Student: What surface does this minibinder cover on its target, a DUF5348 domain-containing protein from Paenibacillus?

Target sequence: MTKDTMLQELLNLEVQLKEITHGLRQIEDTWSDHFDPADPDDMYLCSTFAKVEDKLSAVRRLIQGIGAQVIAQGTLIKNADGQYAIGNTGIMLTAGSAVEVLFRSSEQDAEWIESGVELCGEEYTLTGFPRLDLEGLTVRVKQYPSE

Starting binder sequence: MRLTLREYRKIYGRFEDQLAIINRLIQKAARDGKAGSKLGRQLRESYAEYAERFAEFRIEMYRDMAERAAARR

Co-folded model of the target and the binder:
Amino acid sequence: MTKDTMLQELLNLEVQLKEITHGLRQIEDTWSDHFDPADPDDMYLCSTFAKVEDKLSAVRRLIQGIGAQVIAQGTLIKNADGQYAIGNTGIMLTAGSAVEVLFRSSEQDAEWIESGVELCGEEYTLTGFPRLDLEGLTVRVKQYPSE
Amino acid sequence: MRLTLREYRKIYGRFEDQLAIINRLIQKAARDGKAGSKLGRQLRESYAEYAERFAEFRIEMYRDMAERAAARR
């Protein structure tokens, strides 16, 4: 088993997980058709299906991130009009974009962390890092699959 | 418009996961002697603000759930 073979197997698994998670959401949305609220075994199963859906959706997001195409990568530079350019790519950050931010604590310890771009009032911020200055950060924009 | 239970559950989990990520990054910076750096400070400030947002979200969520329970009686 190689890194590349395992990646491909995970990408194939994601296709299956998509159908399973959609089915679990559908069952949850119509739970009264499937589960008797007076039956503790049914309610345990109903609750467990919801937990399984949450965990599988998180796994799907991780796999999608590994497989997502990097559209642009660079150091953020704030332009005169208040927008952030991604290096010299000609691409600007837009609200709602999925991005990863490179956090480097040393030359041997760097990590890409999933985030997103939000517009709060007139200022752009990163999802989950509301006090982080954007200028000078190394980011990459990824294209995630629809759904 | 009120959130569904699934929506509350997912947002709650996202807050928990994000706070864990910020805390881990804070600890990495400290181990590398960078706790006093600009990045270290901004990570701690981000944690504090995001923790406050999580507390506000929990208050809203618990109030809504209590209102729904009262309406069922």

Tutor: It spans a largely acidic helical patch around the target's Glu28 and Asp54, strands bearing Phe103, Ser105 and Ile113, and a loop running through Gly128 to Asp133. The binder's first helix reaches all of these, while its second lies mainly along the loop. Every structure and binding outcome here is computed rather than measured.

Student: For the first step, would S46F be predicted to bind less well than the starting design?

Tutor: Yes, far weaker binding is predicted. The binder's Ser46, in the second helix, sits against the target's Phe129 and Pro130 and hydrogen-bonds to the backbone of Arg131. With phenylalanine, no reliable bound arrangement emerges. The ring has no hydroxyl for that bond and is probably too large for the space.

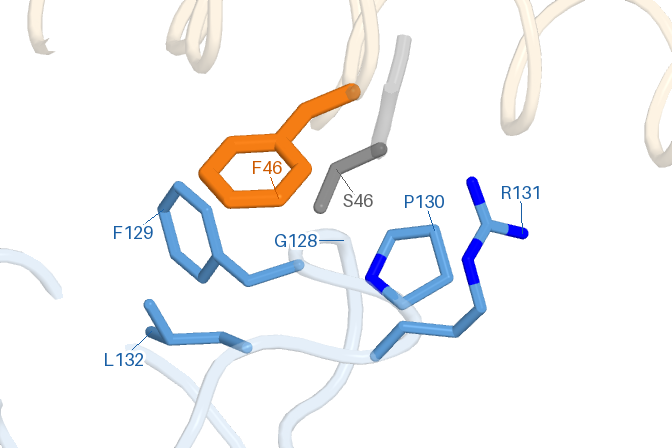
S46F beside the target's Phe129, Pro130 and Arg131, with the old side chain gray, the new one orange and target residues blue. Dashes in these pictures mark polar contacts in a single prediction; a bond that most other predictions lack is treated as absent in the text.

Student: What's E49M likely to do to binding?

Tutor: Likely diminish it. The binder's Glu49, a turn further along, touches the target's Pro130 and forms a salt bridge with Arg131. Methionine touches both but has no charge. The missing bridge is the visible difference, though this swap alone cannot establish it as the cause.

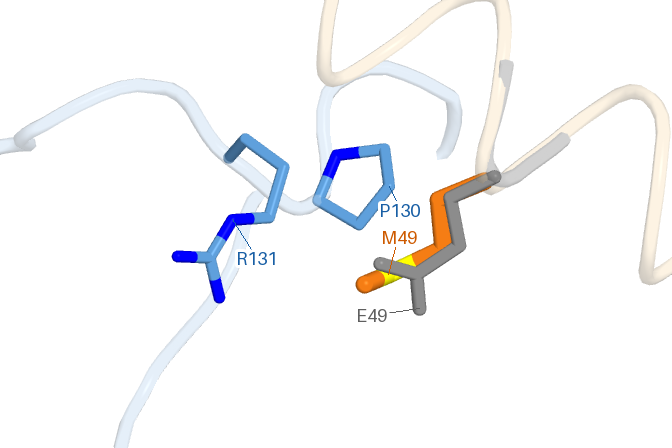
E49M with the target's Pro130 and Arg131.

Student: Tell me what K28M does to predicted affinity.

Tutor: It leaves it about unchanged. Lys28, in the binder's first helix, pairs with the target's acidic Asp109 and Glu111. Methionine gives up those bridges and rests against Phe103, Ser105 and Asp109, while the binder's Arg31 picks up a bridge to Asp109. The gains may offset the losses.

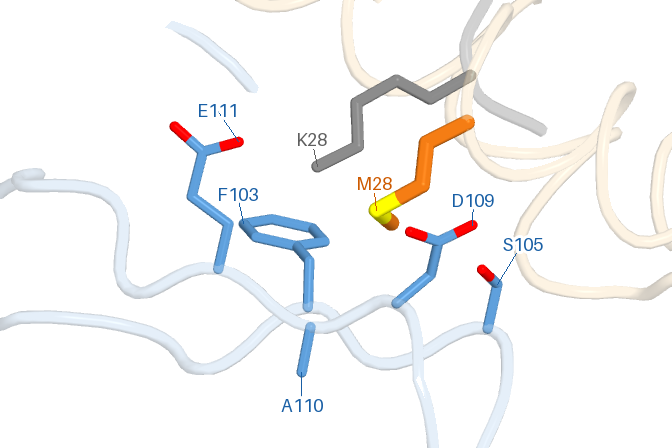
K28M among the target's Phe103, Ser105, Asp109 and Glu111.

Student: Is the R53A variant predicted to bind more strongly?

Tutor: No, it appears to bind more weakly. Arg53, in the binder's second helix, leans on the target's Pro130, which alanine seems too short to reach. Farther off, the binder's Arg6 and Arg9 lose bridges to the target's Asp29 and Glu28, although Arg6 gains one to Glu53. The effect may therefore be more than local.

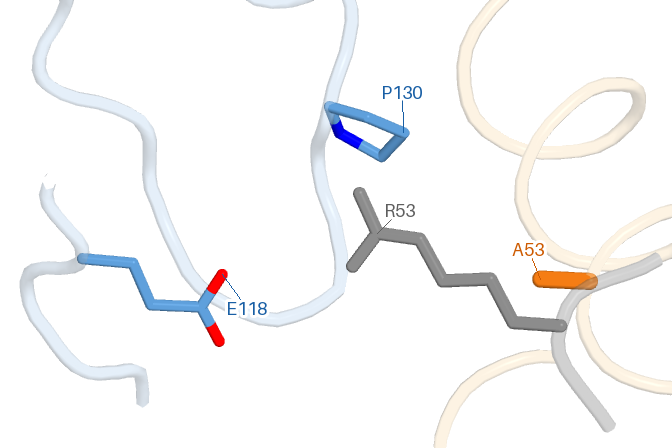
R53A near the target's Glu118 and Pro130.

Student: Does Q42T cost us anything in predicted binding?

Tutor: Yes, a great deal. Gln42, in the binder's second helix, lies along the target's Arg131, Leu132 and Asp133, hydrogen-bonding to Asp133 at both backbone and side chain. Threonine still meets Arg131 and Leu132 but loses Asp133, and the binder's Lys38 stops nestling against that aspartate too. Glutamine's reach and amide group appear to matter here.

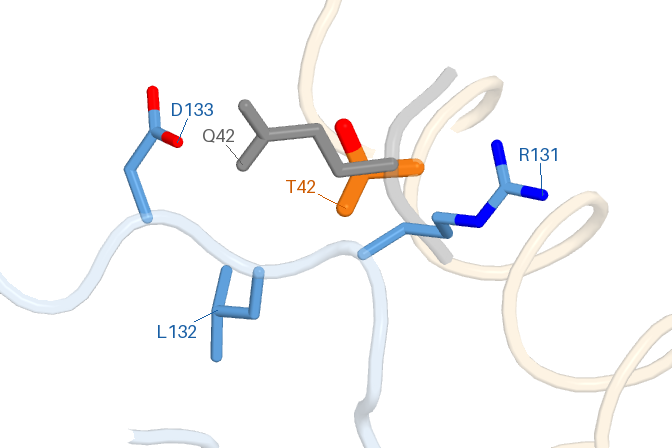
Q42T along the target's Arg131, Leu132 and Asp133.

Student: Would D32R be expected to bind less well than the best design so far, still our starting one?

Tutor: No, comparable binding is expected. Asp32, late in the binder's first helix, hydrogen-bonds to the target's Ser105 but sits near the like charge of Asp109. Arginine turns that repulsion into a salt bridge and still touches Ser105, yet drops the hydrogen bond. The binder's Lys38 also loosens against the target's Asp133, so the changes may cancel.

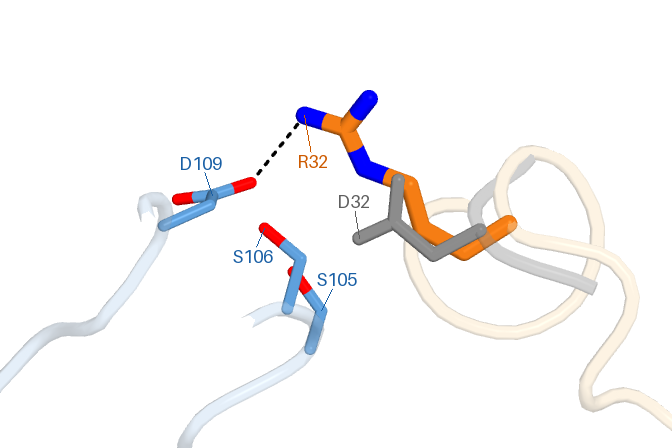
D32R beside the target's Ser105, Ser106 and Asp109.

Student: What's G13R likely to do to binding?

Tutor: Likely enhance it. Gly13, in the binder's first helix, makes no lasting contact. Arginine reaches the target's Asp54 and Ala58 and forms a salt bridge with Asp54, which the binder's Arg9 gives up. The benefit may come from the added contact surface, and from arginine suiting a helix better than glycine does. G13R is carried forward.

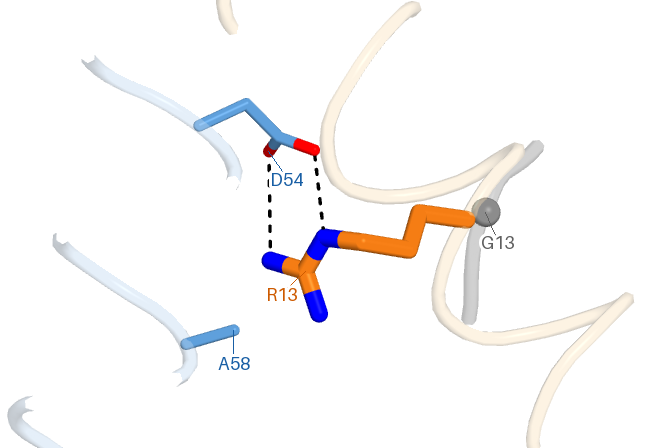
G13R with the target's Asp54 and Ala58.

Student: Tell me what I21F does to predicted affinity.

Tutor: It lowers it sharply. Ile21, midway along the binder's first helix, meets the target's Ile113. Phenylalanine keeps that contact and adds Phe129. Other contacts appear elsewhere, while the binder's Lys38 eases off the target's Asp133. These changes don't explain so large a drop, though the ring may crowd a spot that isoleucine fits well.

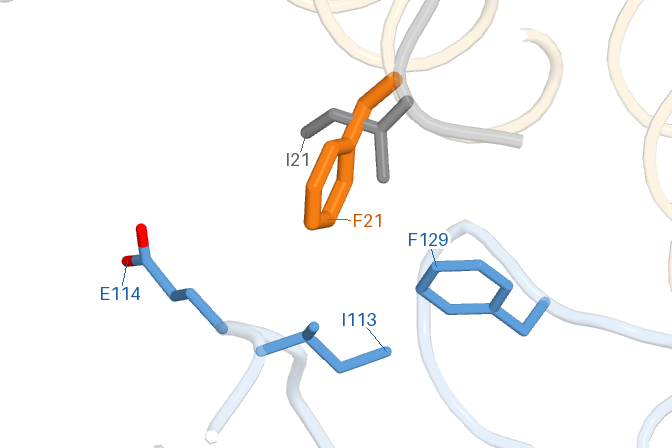
I21F near the target's Ile113, Glu114 and Phe129.

Student: Is K34L predicted to bind more strongly?

Tutor: No, it appears comparable. Lys34, in the loop between the binder's helices, hydrogen-bonds to the backbone of the target's Ser105. Leucine simply rests against that serine, which suggests the bond is dispensable.

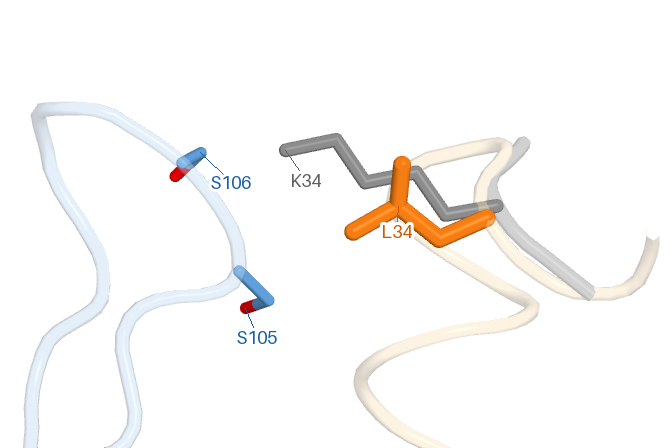
K34L beside the target's Ser105 and Ser106.

Student: Does A29F cost us anything in predicted binding?

Tutor: No, it is predicted to gain binding. Ala29, in the binder's first helix, has no stable contact, whereas phenylalanine lies against the target's Arg104 and Ser105. The binder's Leu39 also meets the target's Leu132, and its Leu43 meets Phe103. The ring plausibly fills unused space and settles the nonpolar side chains nearby. A29F joins G13R in the best design so far.

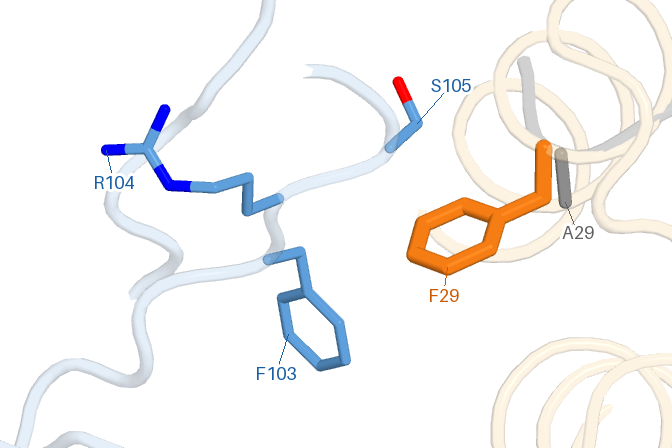
A29F by the target's Phe103, Arg104 and Ser105.

Student: Would K10Y be predicted to bind less well than that design?

Tutor: No, similar binding is predicted. Lys10, early in the binder's first helix, starts out bridging to the target's Glu53 and Asp54, but in this design only grazes Asp54. Tyrosine lies against both and hydrogen-bonds to Arg25 and Glu53, while the binder's Arg9 gains a bridge to Glu53. The contacts don't explain why this brings no benefit.

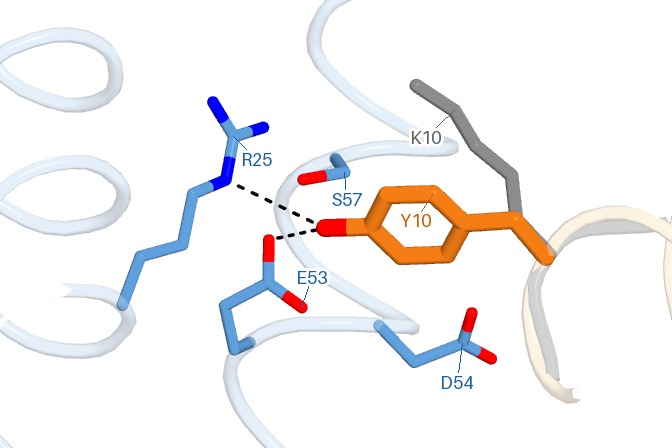
K10Y among the target's Arg25, Glu53, Asp54 and Ser57.

Student: What's Q18M+D32H likely to do to binding?

Tutor: Likely enhance it. In the binder's first helix, Gln18 touches the target's Gly128 and hydrogen-bonds to its backbone. Methionine trades that bond for nonpolar contact spanning Gly128 and Phe129, and the binder's Ile22 now reaches Gly128 too.

At binder position 32, histidine replaces aspartate's bond to the target's Ser105 with one to Asp109, removes the like-charge pairing, and touches Ser105 and Ser106. Either change could help, but neither swap is tested alone, so we cannot divide the credit. Both are carried forward.

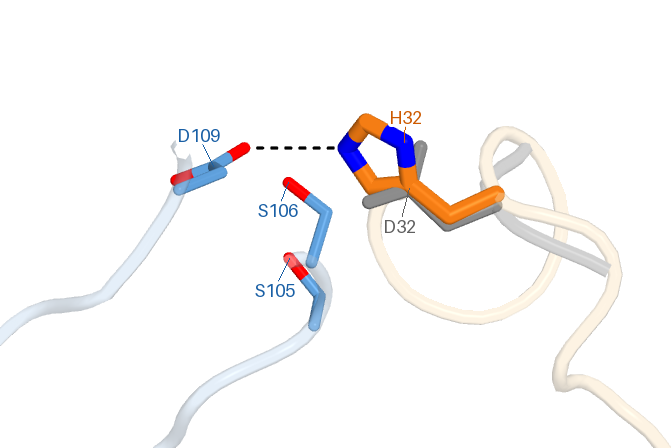
D32H with the target's Ser105, Ser106 and Asp109.

Student: Tell me what K34E does to predicted affinity.

Tutor: It leaves it much the same. The binder's Lys34 now both touches the target's Ser105 and bonds to its backbone, while glutamate hardly reaches it. The binder's His32 switches its hydrogen bond from the target's Asp109 to Ser105. Together with the leucine result, this suggests a tolerant loop position.

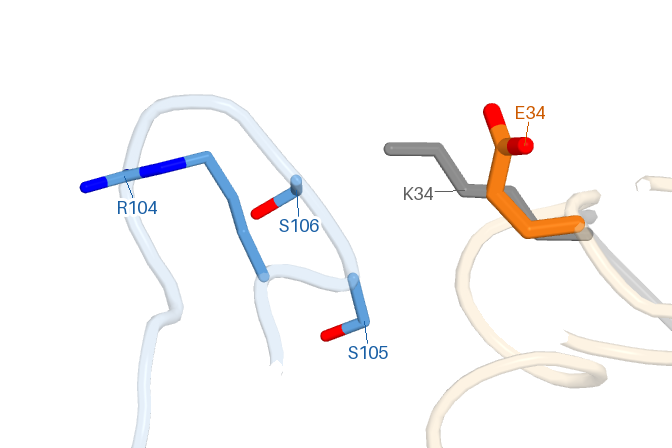
K34E near the target's Arg104, Ser105 and Ser106.

Student: Is R41K predicted to bind more strongly?

Tutor: No, it appears comparable. At position 41, in the binder's second helix, neither side chain keeps in contact with the target, and the charge stays positive. The binder's Lys28 gains a touch on the target's Ser105, with no evident benefit.

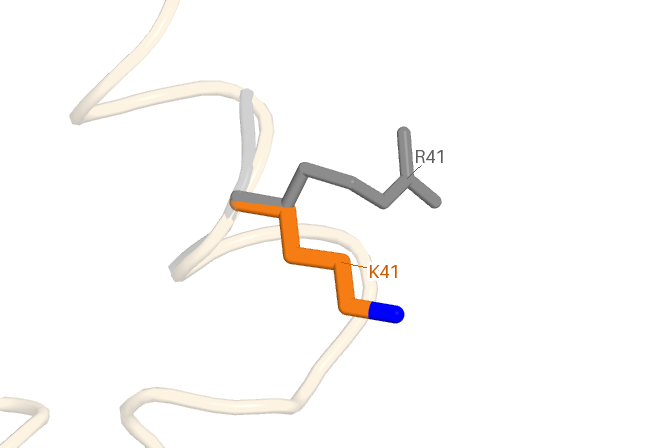
R41K, with no target residue close enough to be drawn.

Student: Does K10Y+E49S cost us anything in predicted binding?

Tutor: No, predicted binding holds. Where the binder's Lys10 only skims the target's Asp54, tyrosine makes its earlier contacts and adds a hydrogen bond to Ser57. The binder's Ser49 loses glutamate's bridge to the target's Arg131 and scarcely meets the loop, and the binder's Arg53 slips off Pro130. Tyrosine might be compensating, or those loop contacts may matter little in this design.

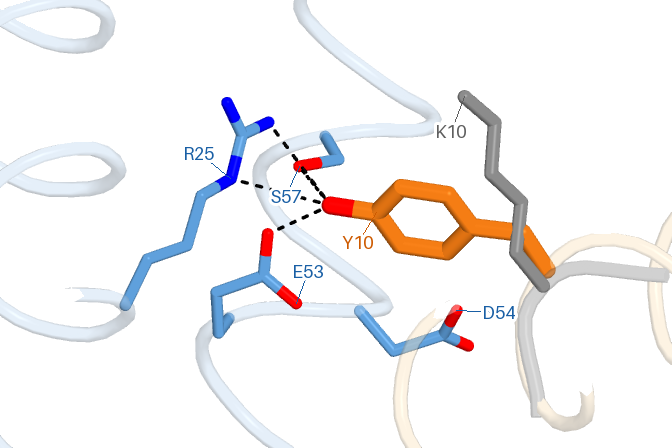
K10Y with the target's Arg25, Glu53, Asp54 and Ser57.

Student: Would L5K+K10Y be expected to bind less well than the best design so far?

Tutor: No, comparable binding is expected. Position 5, near the start of the binder's first helix, makes no persistent contact as leucine or lysine. The binder's Tyr10 again hydrogen-bonds to the target's Arg25, Glu53 and Ser57, well beyond what Lys10 does. Once more, a richer set of contacts brings no predicted gain.

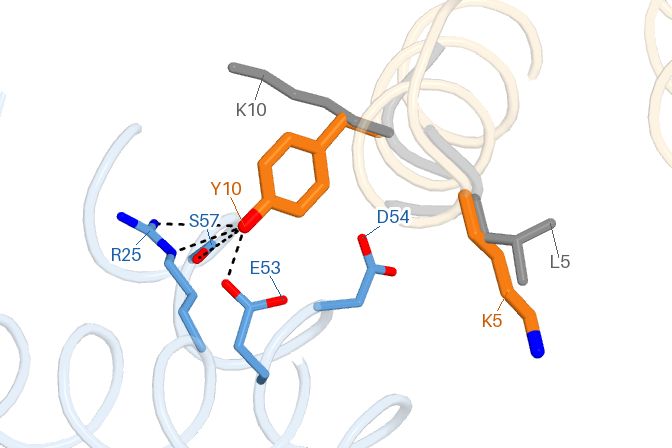
K10Y and L5K, with the target's Arg25, Glu53, Asp54 and Ser57.

Student: What's E49V likely to do to binding?

Tutor: Likely nothing. Valine at binder position 49 touches the target's Pro130 and Arg131 but lacks glutamate's salt bridge, just as methionine does. The bridge thus seems inessential here, and its loss is an incomplete explanation for E49M. Side-chain shape or the swaps adopted since could matter, but the contacts don't settle it.

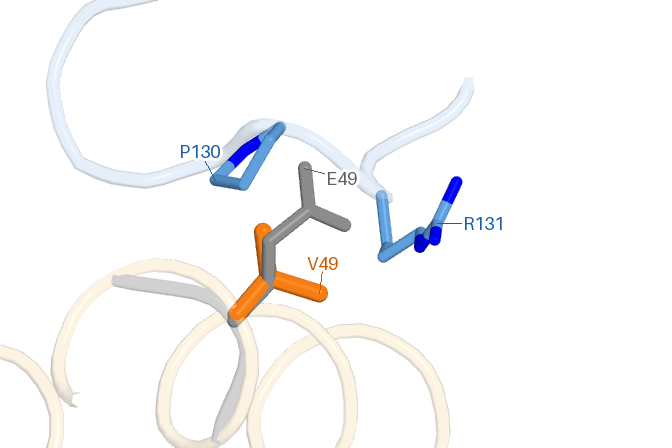
E49V beside the target's Pro130 and Arg131.

Student: Which design comes out best overall?

Tutor: The one carrying G13R+Q18M+A29F+D32H. It is predicted to bind far better than the starting design, with a confidently modelled interface.

Final binder sequence: MRLTLREYRKIYRRFEDMLAIINRLIQKFARHGKAGSKLGRQLRESYAEYAERFAEFRIEMYRDMAERAAARR

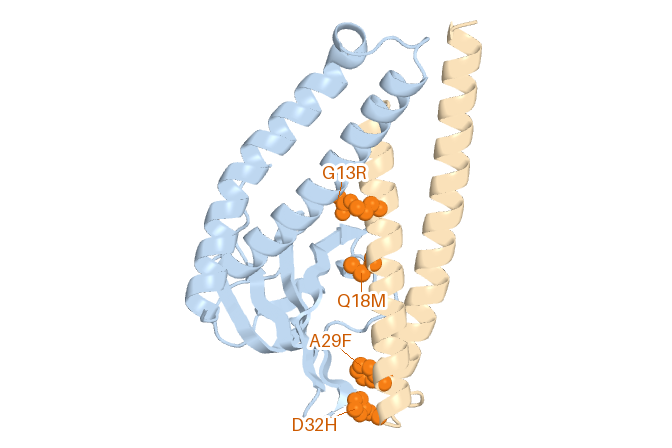
The final complex, with the target pale blue, the binder pale orange and side chains that differ from the start as orange spheres.

Student: So what does this target want from a binder?

Tutor: Along the target's loop, the predictions favor a small hydrogen-bonding side chain at binder position 46, glutamine's long amide at 42 to reach Asp133, and arginine over alanine at 53. In the middle, they favor isoleucine at 21 against the target's Ile113. The binder's Ile22, Leu25 and Leu43 add nonpolar contact around the target's Phe103 and Phe129, though they go untested.

The predicted gains come from arginine at binder position 13 facing the target's Asp54, an aromatic ring at 29 against Arg104 and Ser105, and methionine at 18 together with histidine at 32. Binder positions 5, 10, 28, 34 and 41 tolerate the swaps tried, and 49 tolerates some.

The predictions argue against bulky rings at binder positions 21 and 46, shortening 42 or 53, and possibly methionine at 49. They favor filling unused space while preserving the close fit along the target's loop, since extra contacts alone do not ensure better predicted binding.